Substitutions in a minibinder against a bacterial ABC transporter periplasmic protein

The target was a periplasmic protein from a bacterial ABC transporter, or possibly one domain of it. Its site spanned helices, strands and loops, mixing aromatic side chains with charged and polar ones.

Target sequence: MSDRLKAIPAEKRVRAYMANPELTTYGSGKYTGLMMAHAGAVNVAASTIQGFKTVAMEQVIAWNPQVIFVQDRYPSVVNEIMTSPQWQVIDAVKYHRVYLMPDYAKAWGYPMPEAMGIGELWMAKKLYPQKFTDVDMRKVADDWYQRFYRTHYQGID

Starting binder, 72 residues: MSWEELEEMKEDLIELIISKKNKKVAREEAKEFLKILYKELKTTNDPEDKKALKSMIKDVEKMMKVVEKIIE

The predicted pose of the binder on its target:
């Protein structure tokens, strides 16, 4: 994964926003932000805020992210973003790049470094789909769940 | 509590668990966070907030299982 991401010039990297209820987002200095960076995203909030903070809608519009990620527990935030008129001017919404994160793509998964690996791969494929056409995330997730949880993956991809 | 505060508590618990510095402290922080989440769940009327709170509770319960595996 990192070899494919290293080849991407900084100016070509996808700008992403992590959406949460009430316009809160992760800036710099949190474990959640590390996952986005490892997946090759430019977190639009990282230069402006540290930690987890509420931002104004005008700020999100000014950032104009290309991709929006939403943690798995907040599917209503996806619906709000895709249906509210003020979000329609944002590139991520215009081009349908608003993604609900699957259970395994949590910021931490749970506190095991190996669990972050498949979450970062999922995120990287959403950011750069043409660079990961050989990756079948359903198969990857199923193999990982079988190995570490002795069950099949049955969630979204 | 606001979603900002709940997400910050989650991140604090994650950092505590990853540090592996003190199993007893991590266990007590997880238990306290669960109490807060159950209190929020009982006082919240919005169905989408209830679903999100239940999801966060499940995540903290998974974290507690990991805490019990910490070797001090």
């Amino acid at each position: 994964m990192s070899d494919r991401l290293k080849a991407i010039p900084a100016e070509k990297r996808v700008r992403a926003y992590m959406a949460n209820p009430e316009l809160t987002t992760y800036g710099s200095g949190k474990y959640t932000g590390l996952m986005m960076a490892h997946a090759g995203a430019v977190n639009v909030a990282a230069s402006t805020i540290q930690g987890f903070k509420t931002v104004a809608m005008e700020q999100v519009i000014a950032w104009n992210p290309q991709v929006i990620f939403v943690q798995d527990r907040y599917p209503s935030v996806v619906n709000e973003i895709m249906t509210s008129p003020q979000w329609q001017v944002i590139d991520a919404v215009k081009y349908h790049r608003v993604y609900l994160m699957p259970d395994y793509a949590k910021a931490w998964g749970y506190p095991m470094p190996e669990a972050m690996g498949i979450g970062e791969l999922w995120m990287a494929k959403k950011l750069y789909p043409q660079k990961f056409t050989d990756v079948d995330m359903r198969k990857v997730a199923d193999d990982w769940y079988q190995r570490f949880y002795r069950t099949h993956y049955q969630g979204i991809d | 509590m606001s979603w900002e505060e709940l997400e910050e508590m989650k991140e604090d618990l994650i950092e505590l668990i990853i540090s592996k510095k003190n199993k007893k402290v991590a266990r007590e922080e997880a238990k306290e966070f669960l109490k807060i989440l159950y209190k929020e769940l009982k006082t919240t009327n919005d169905p989408e907030d209830k679903k999100a709170l239940k999801s966060m509770i499940k995540d903290v319960e998974k974290m507690m299982k990991v805490v019990e595996k910490i070797i001090e």

All structures and binding outcomes here were estimated by computation, and none was measured.

The binder met the target with helices 1 and 3. Each round made substitutions in the incumbent, the best design so far, and was compared with it.

Round 1 tried E11→F. The binder's E11 lay against target Y26 and K30 and hydrogen-bonded to T32 and the Y31 backbone. The variant was a much poorer predicted binder, with no reliable placement. A bulky ring that cannot make those bonds probably suited this polar spot badly.

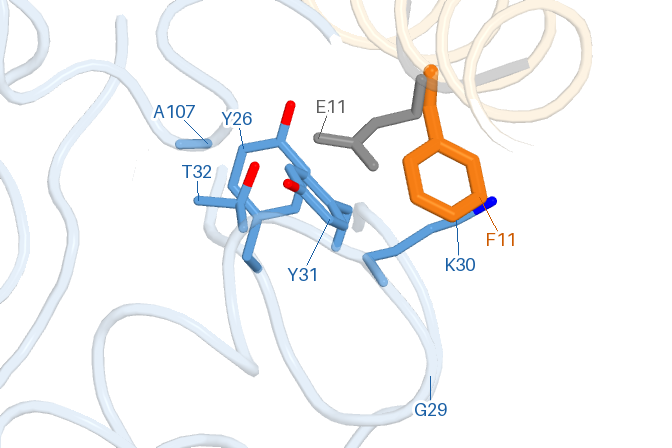
E11→F overlaid on the incumbent's pose near target Y26, K30, Y31 and T32, with the old side chain gray, the new one orange and target residues blue. Throughout, dashed lines are the polar contacts of just the one model drawn; the text goes by what most predictions agree on, which may be fewer bonds.

Round 2 combined I14→M + V66→H. I14 had rested on target Y31 and W108, and V66 on P111. The pair made a poorer predicted binder. H66 reached target Y110, P111 and M112, but M14 kept only W108, and binder K10 lost its hydrogen bonds to target Y26 and Q71. Those losses may have outweighed the gains.

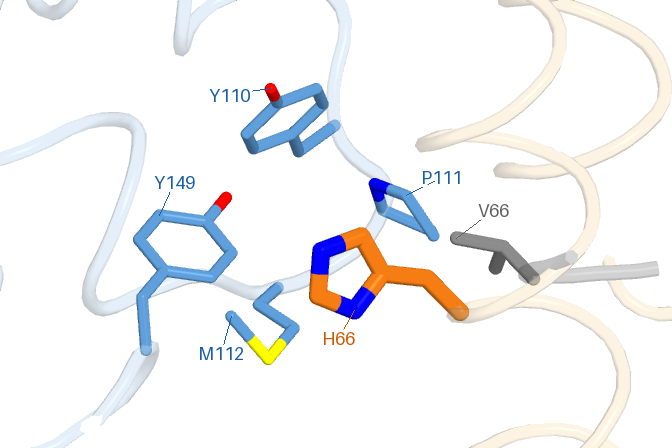
V66→H beside target Y110, P111 and M112.

Round 3 was E7→S + V66→F, again replacing the valine on target P111. E7 hydrogen-bonded to target Y26, Q71 and Y74, leaned on F52 and Y74, and formed a salt bridge with R73. This was a much poorer predicted binder, and its docking was uncertain. Serine was probably too short for that network, though F66 may have contributed.

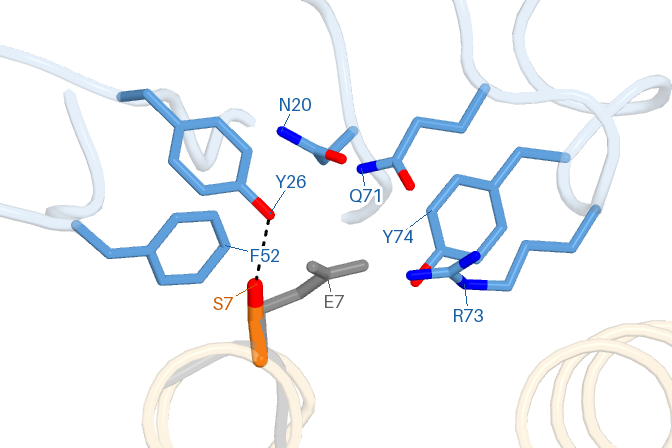
E7→S among target Y26, Q71, R73 and Y74.

In round 4, E7→M + E11→D altered the glutamates facing target R73 and T32, respectively. A much poorer predicted binder resulted, without a dependable pose. Methionine has no carboxylate and aspartate has less reach, so either could have disturbed the hydrogen bonds.

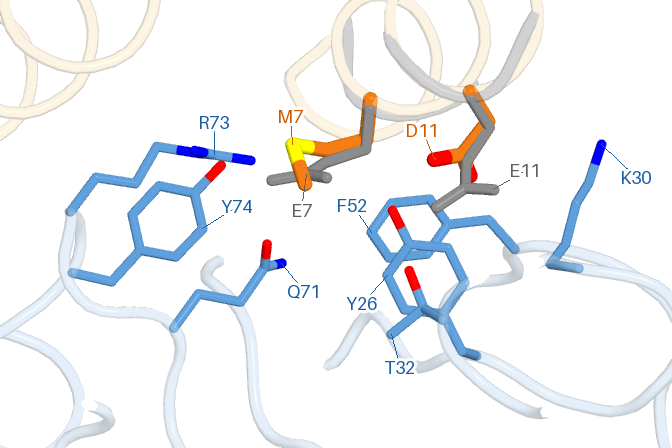
E7→M + E11→D overlaid on the incumbent's pose near target Y26, T32 and R73.

Round 5 paired E11→T + I18→H, at two residues that touched target Y31, E11 through a backbone hydrogen bond and I18 by packing. It gave a much poorer predicted binder. No trustworthy complex emerged, so threonine's short reach could not be separated from histidine's added polarity.

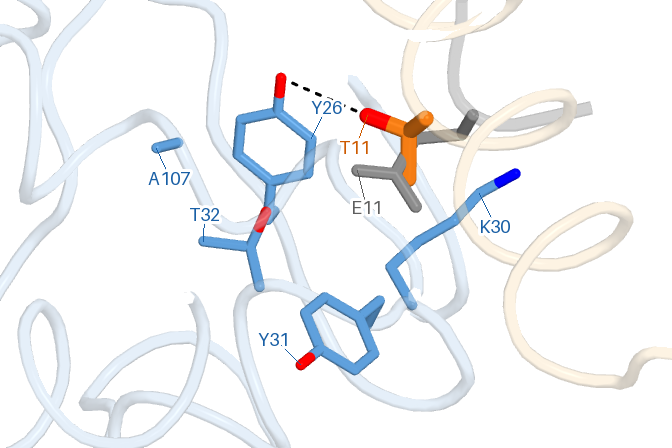
E11→T near target Y26, K30, Y31 and T32.

Round 6 made W3→F, where the tryptophan sat against target P21 and Y74. The variant was a poorer predicted binder. F3 only grazed Y74, and binder E48 lost touch with target S76. The smaller ring apparently could not span the surface that the indole covered.

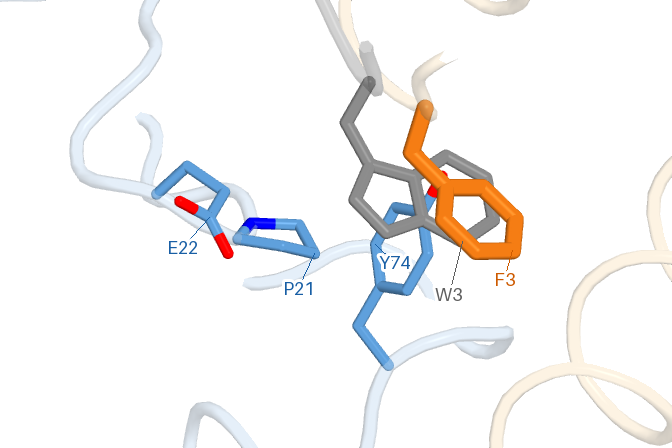
W3→F beside target P21 and Y74.

Round 7 used E7→F + E11→L, replacing both glutamates that contacted target Y26. The result was a much poorer predicted binder that could not be placed with confidence. Despite the nearby aromatics, hydrophobic packing seemingly could not replace the polar bonds.

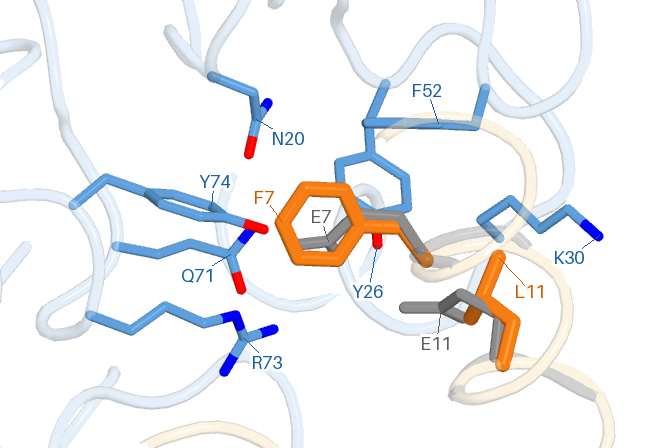
E7→F + E11→L overlaid on the incumbent's pose near target Y26, K30 and R73.

Round 8 brought E4→I + E11→Q. E4 lay on target F52 and hydrogen-bonded to T54, while E11 sat by K30 and T32. This made a poorer predicted binder, with an unresolved binding mode. Losing two negative charges near target K30 might have mattered, but neither substitution was isolated.

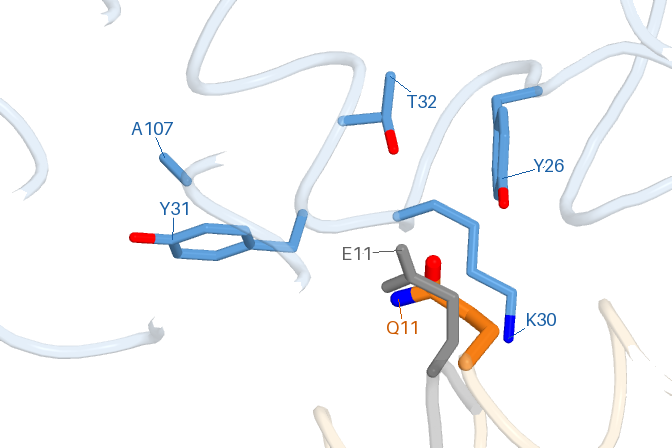
E11→Q near target K30, Y31 and T32.

Round 9 tested M63→F at a methionine resting on target W108. It was a poorer predicted binder. F63 still met W108, binder K10 now touched it too, and binder K69 hydrogen-bonded to the target's F148 backbone. These contacts did not explain the decline, though a rigid ring may have fitted less comfortably.

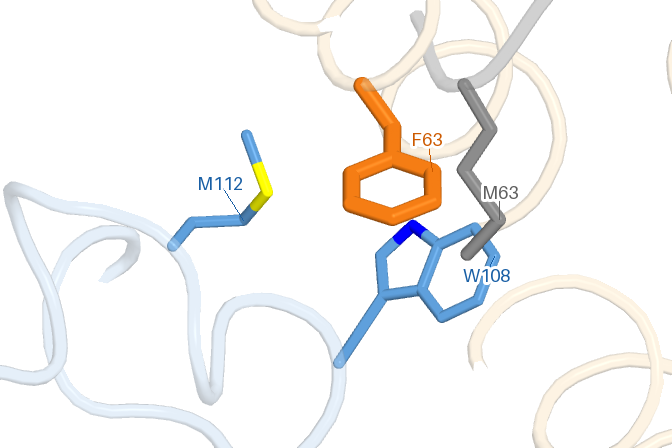
M63→F beside target W108 and M112.

Round 10 shortened the side chain bonded to target Y26, Q71, R73 and Y74 with E7→D. That alone produced a much poorer predicted binder, with no credible pose. Since the charge was kept, glutamate's extra methylene was probably needed to reach those partners.

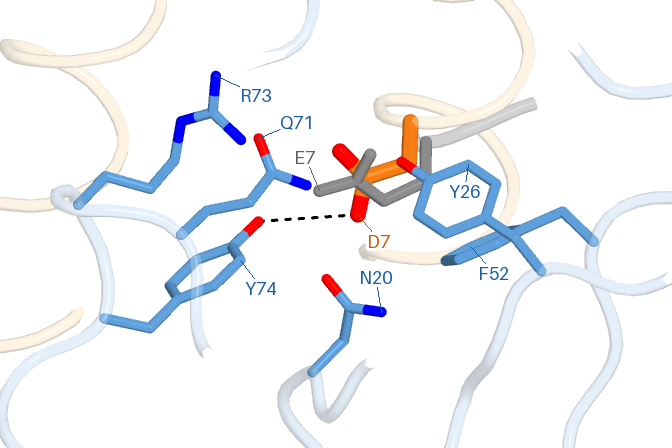
E7→D among target Y26, Q71, R73 and Y74.

Round 11 joined E11→D + K62→R. E11 bonded to target Y31 and T32, and K62 formed a salt bridge with D103. The variant was a comparable predicted binder, and the incumbent stayed. D11 only brushed target Y26, K30 and F52, R62 kept the bridge, and binder E4 gained contact with target T24. Aspartate thus seemed tolerable, at least alongside R62, which pointed to M7 as the main problem in round 4.

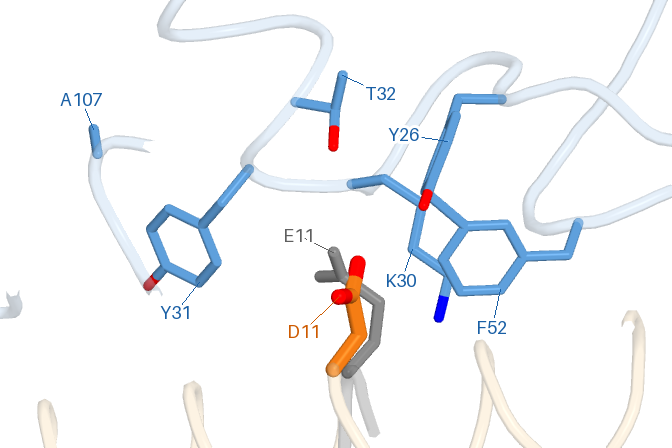
E11→D near target Y26, K30 and F52.

Round 12 was I17→V + D59→E. I17 had no consistent target contact, while D59 bridged to target R73 and K106, close to the acidic D72 and D103. A much poorer predicted binder came out, its position uncertain. A longer acid may have fitted badly among these charges, although V17 could have affected the binder's own packing.

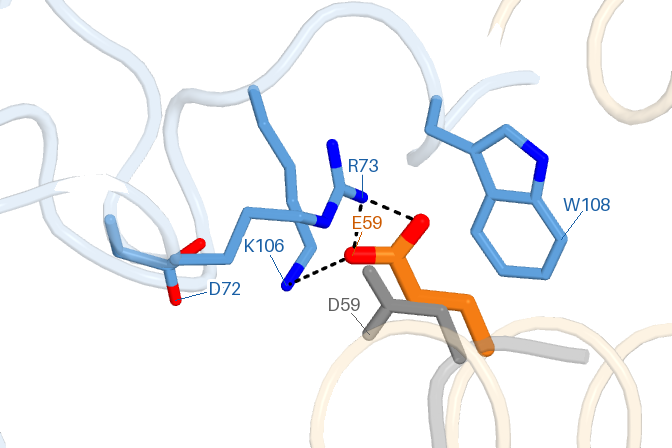
D59→E among target D72, R73 and K106.

Round 13 tried E48→N, at a helix 3 residue touching target S76. The variant was a much better predicted binder and became the incumbent. N48 still touched S76, so the contacts offered no clear explanation. Possibly a shorter, neutral amide was easier to accommodate there than a carboxylate.

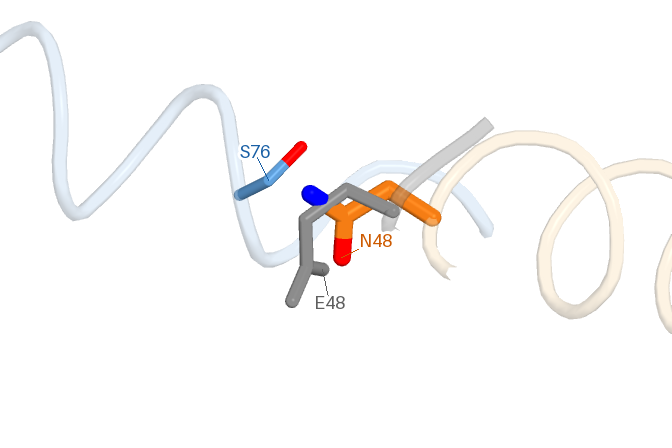
E48→N beside target S76.

Round 14 added K51→Y + K62→S to the N48 design. K51 had no lasting target contact, and K62 paired with target D103 and now also lay on Y110. This was a better predicted binder, so both substitutions were carried forward. Y51 settled against target R73 and P75, while S62 traded the salt bridge for a hydrogen bond to W108. The ring plausibly added useful packing, but the credit could not be divided.

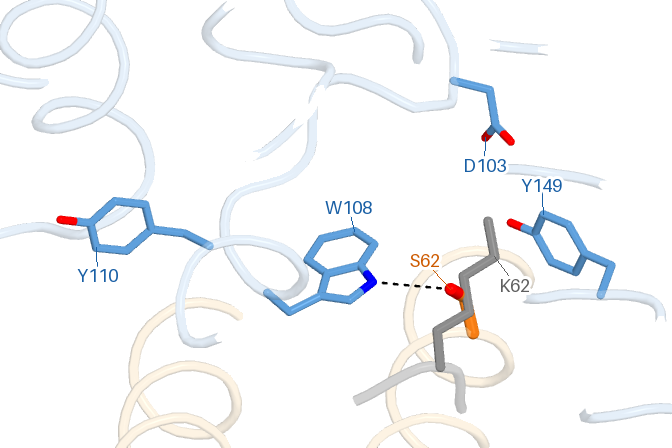
K62→S near target D103, W108 and Y110.

Round 15 applied E7→M + E15→D. E7 still held target Y26, Q71, R73 and Y74, and E15 rested on Y31 in this incumbent. The outcome was a much poorer predicted binder. M7 merely lay against Y26, and D15 had no regular partner. Binder W3 lost target P21, and binder K10 lost its bonds to target Y26 and T32, suggesting that the disruption spread along helix 1.

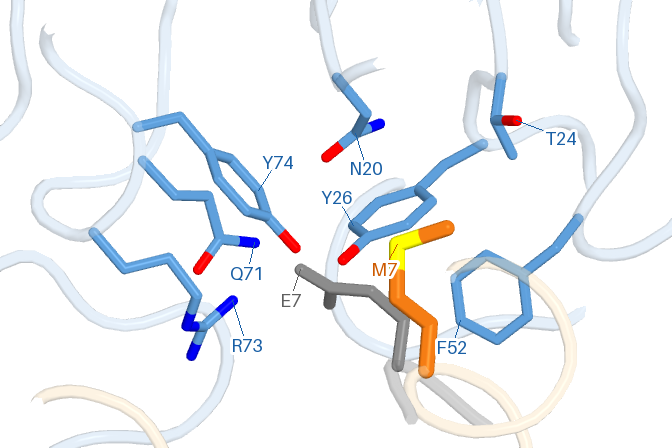
E7→M near target Y26, Q71, R73 and Y74.

Round 16 combined E4→K + E11→S. E4 lay on target F52, and E11 now hydrogen-bonded to Y26 as well as Y31 and T32. They gave a poorer predicted binder. The pose shifted, with K4 touching target T24 and making a backbone hydrogen bond with E22, and S11 resting on Y26 and bonding to K30. Binder D12 took over the salt bridge to target K30 from binder E8, while binder K10 lost two hydrogen bonds. The new contacts apparently did not make up for the old arrangement.

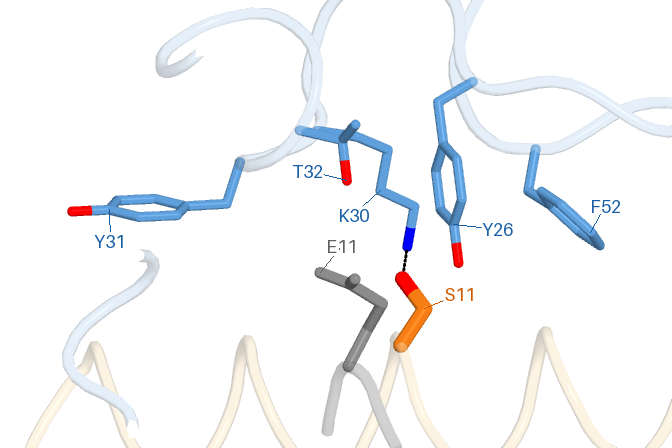
E11→S near target Y26, K30 and T32.

Round 17 made E7→M alone, replacing the carboxylate bonded to target Y26, Q71, R73 and Y74. It was a much poorer predicted binder, and no convincing pose was found. Taken with D7, this suggested that the position needed both glutamate's length and its acidic tip.

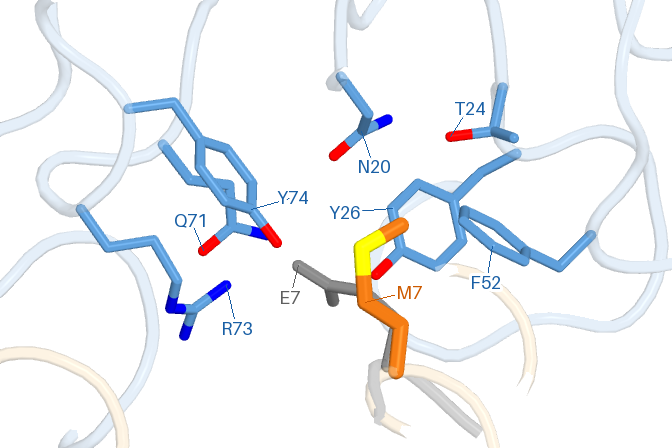
E7→M among target Y26, F52, Q71, R73 and Y74.

The best design was the round 14 incumbent, carrying E48→N + K51→Y + K62→S. It was a much better predicted binder than the start, with a confidently modelled interface.

Final sequence: MSWEELEEMKEDLIELIISKKNKKVAREEAKEFLKILYKELKTTNDPNDKYALKSMIKDVESMMKVVEKIIE

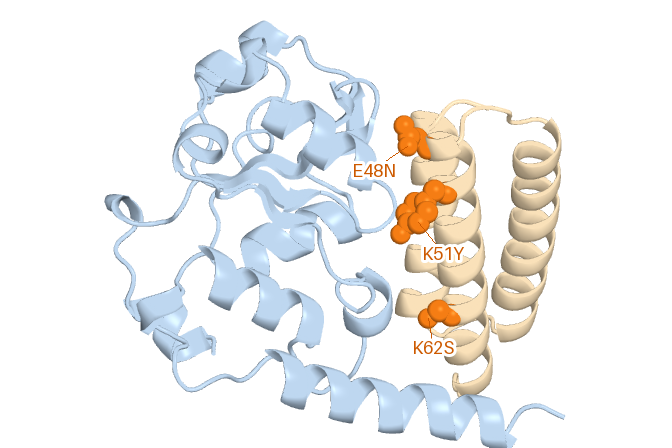
The final complex, with the target pale blue, the binder pale orange and the side chains that differ from the start as orange spheres.

On helix 1, the predictions favored glutamate at binder position 7 above all, reaching target Y26, Q71, R73 and Y74. Every design that replaced it was a much poorer predicted binder. They also favored an acid at position 11, near target K30 and T32, with glutamate making the fuller contacts, and tryptophan at 3 across target P21 and Y74. Binder K10 supplied further hydrogen bonds, and I14 and I18 covered target Y31, though none of these three was tested alone.

On helix 3, the predictions favored asparagine at 48 by target S76 and methionine at 63 on W108. Tyrosine at 51 against target R73 and P75 was favored together with serine at 62 bonding to W108, and aspartate at 59 looked worth keeping between R73 and K106. The things to avoid were shortened or hydrophobic side chains at 7, phenylalanine at 3, 11 or 63, and assuming that extra contacts meant better predicted binding.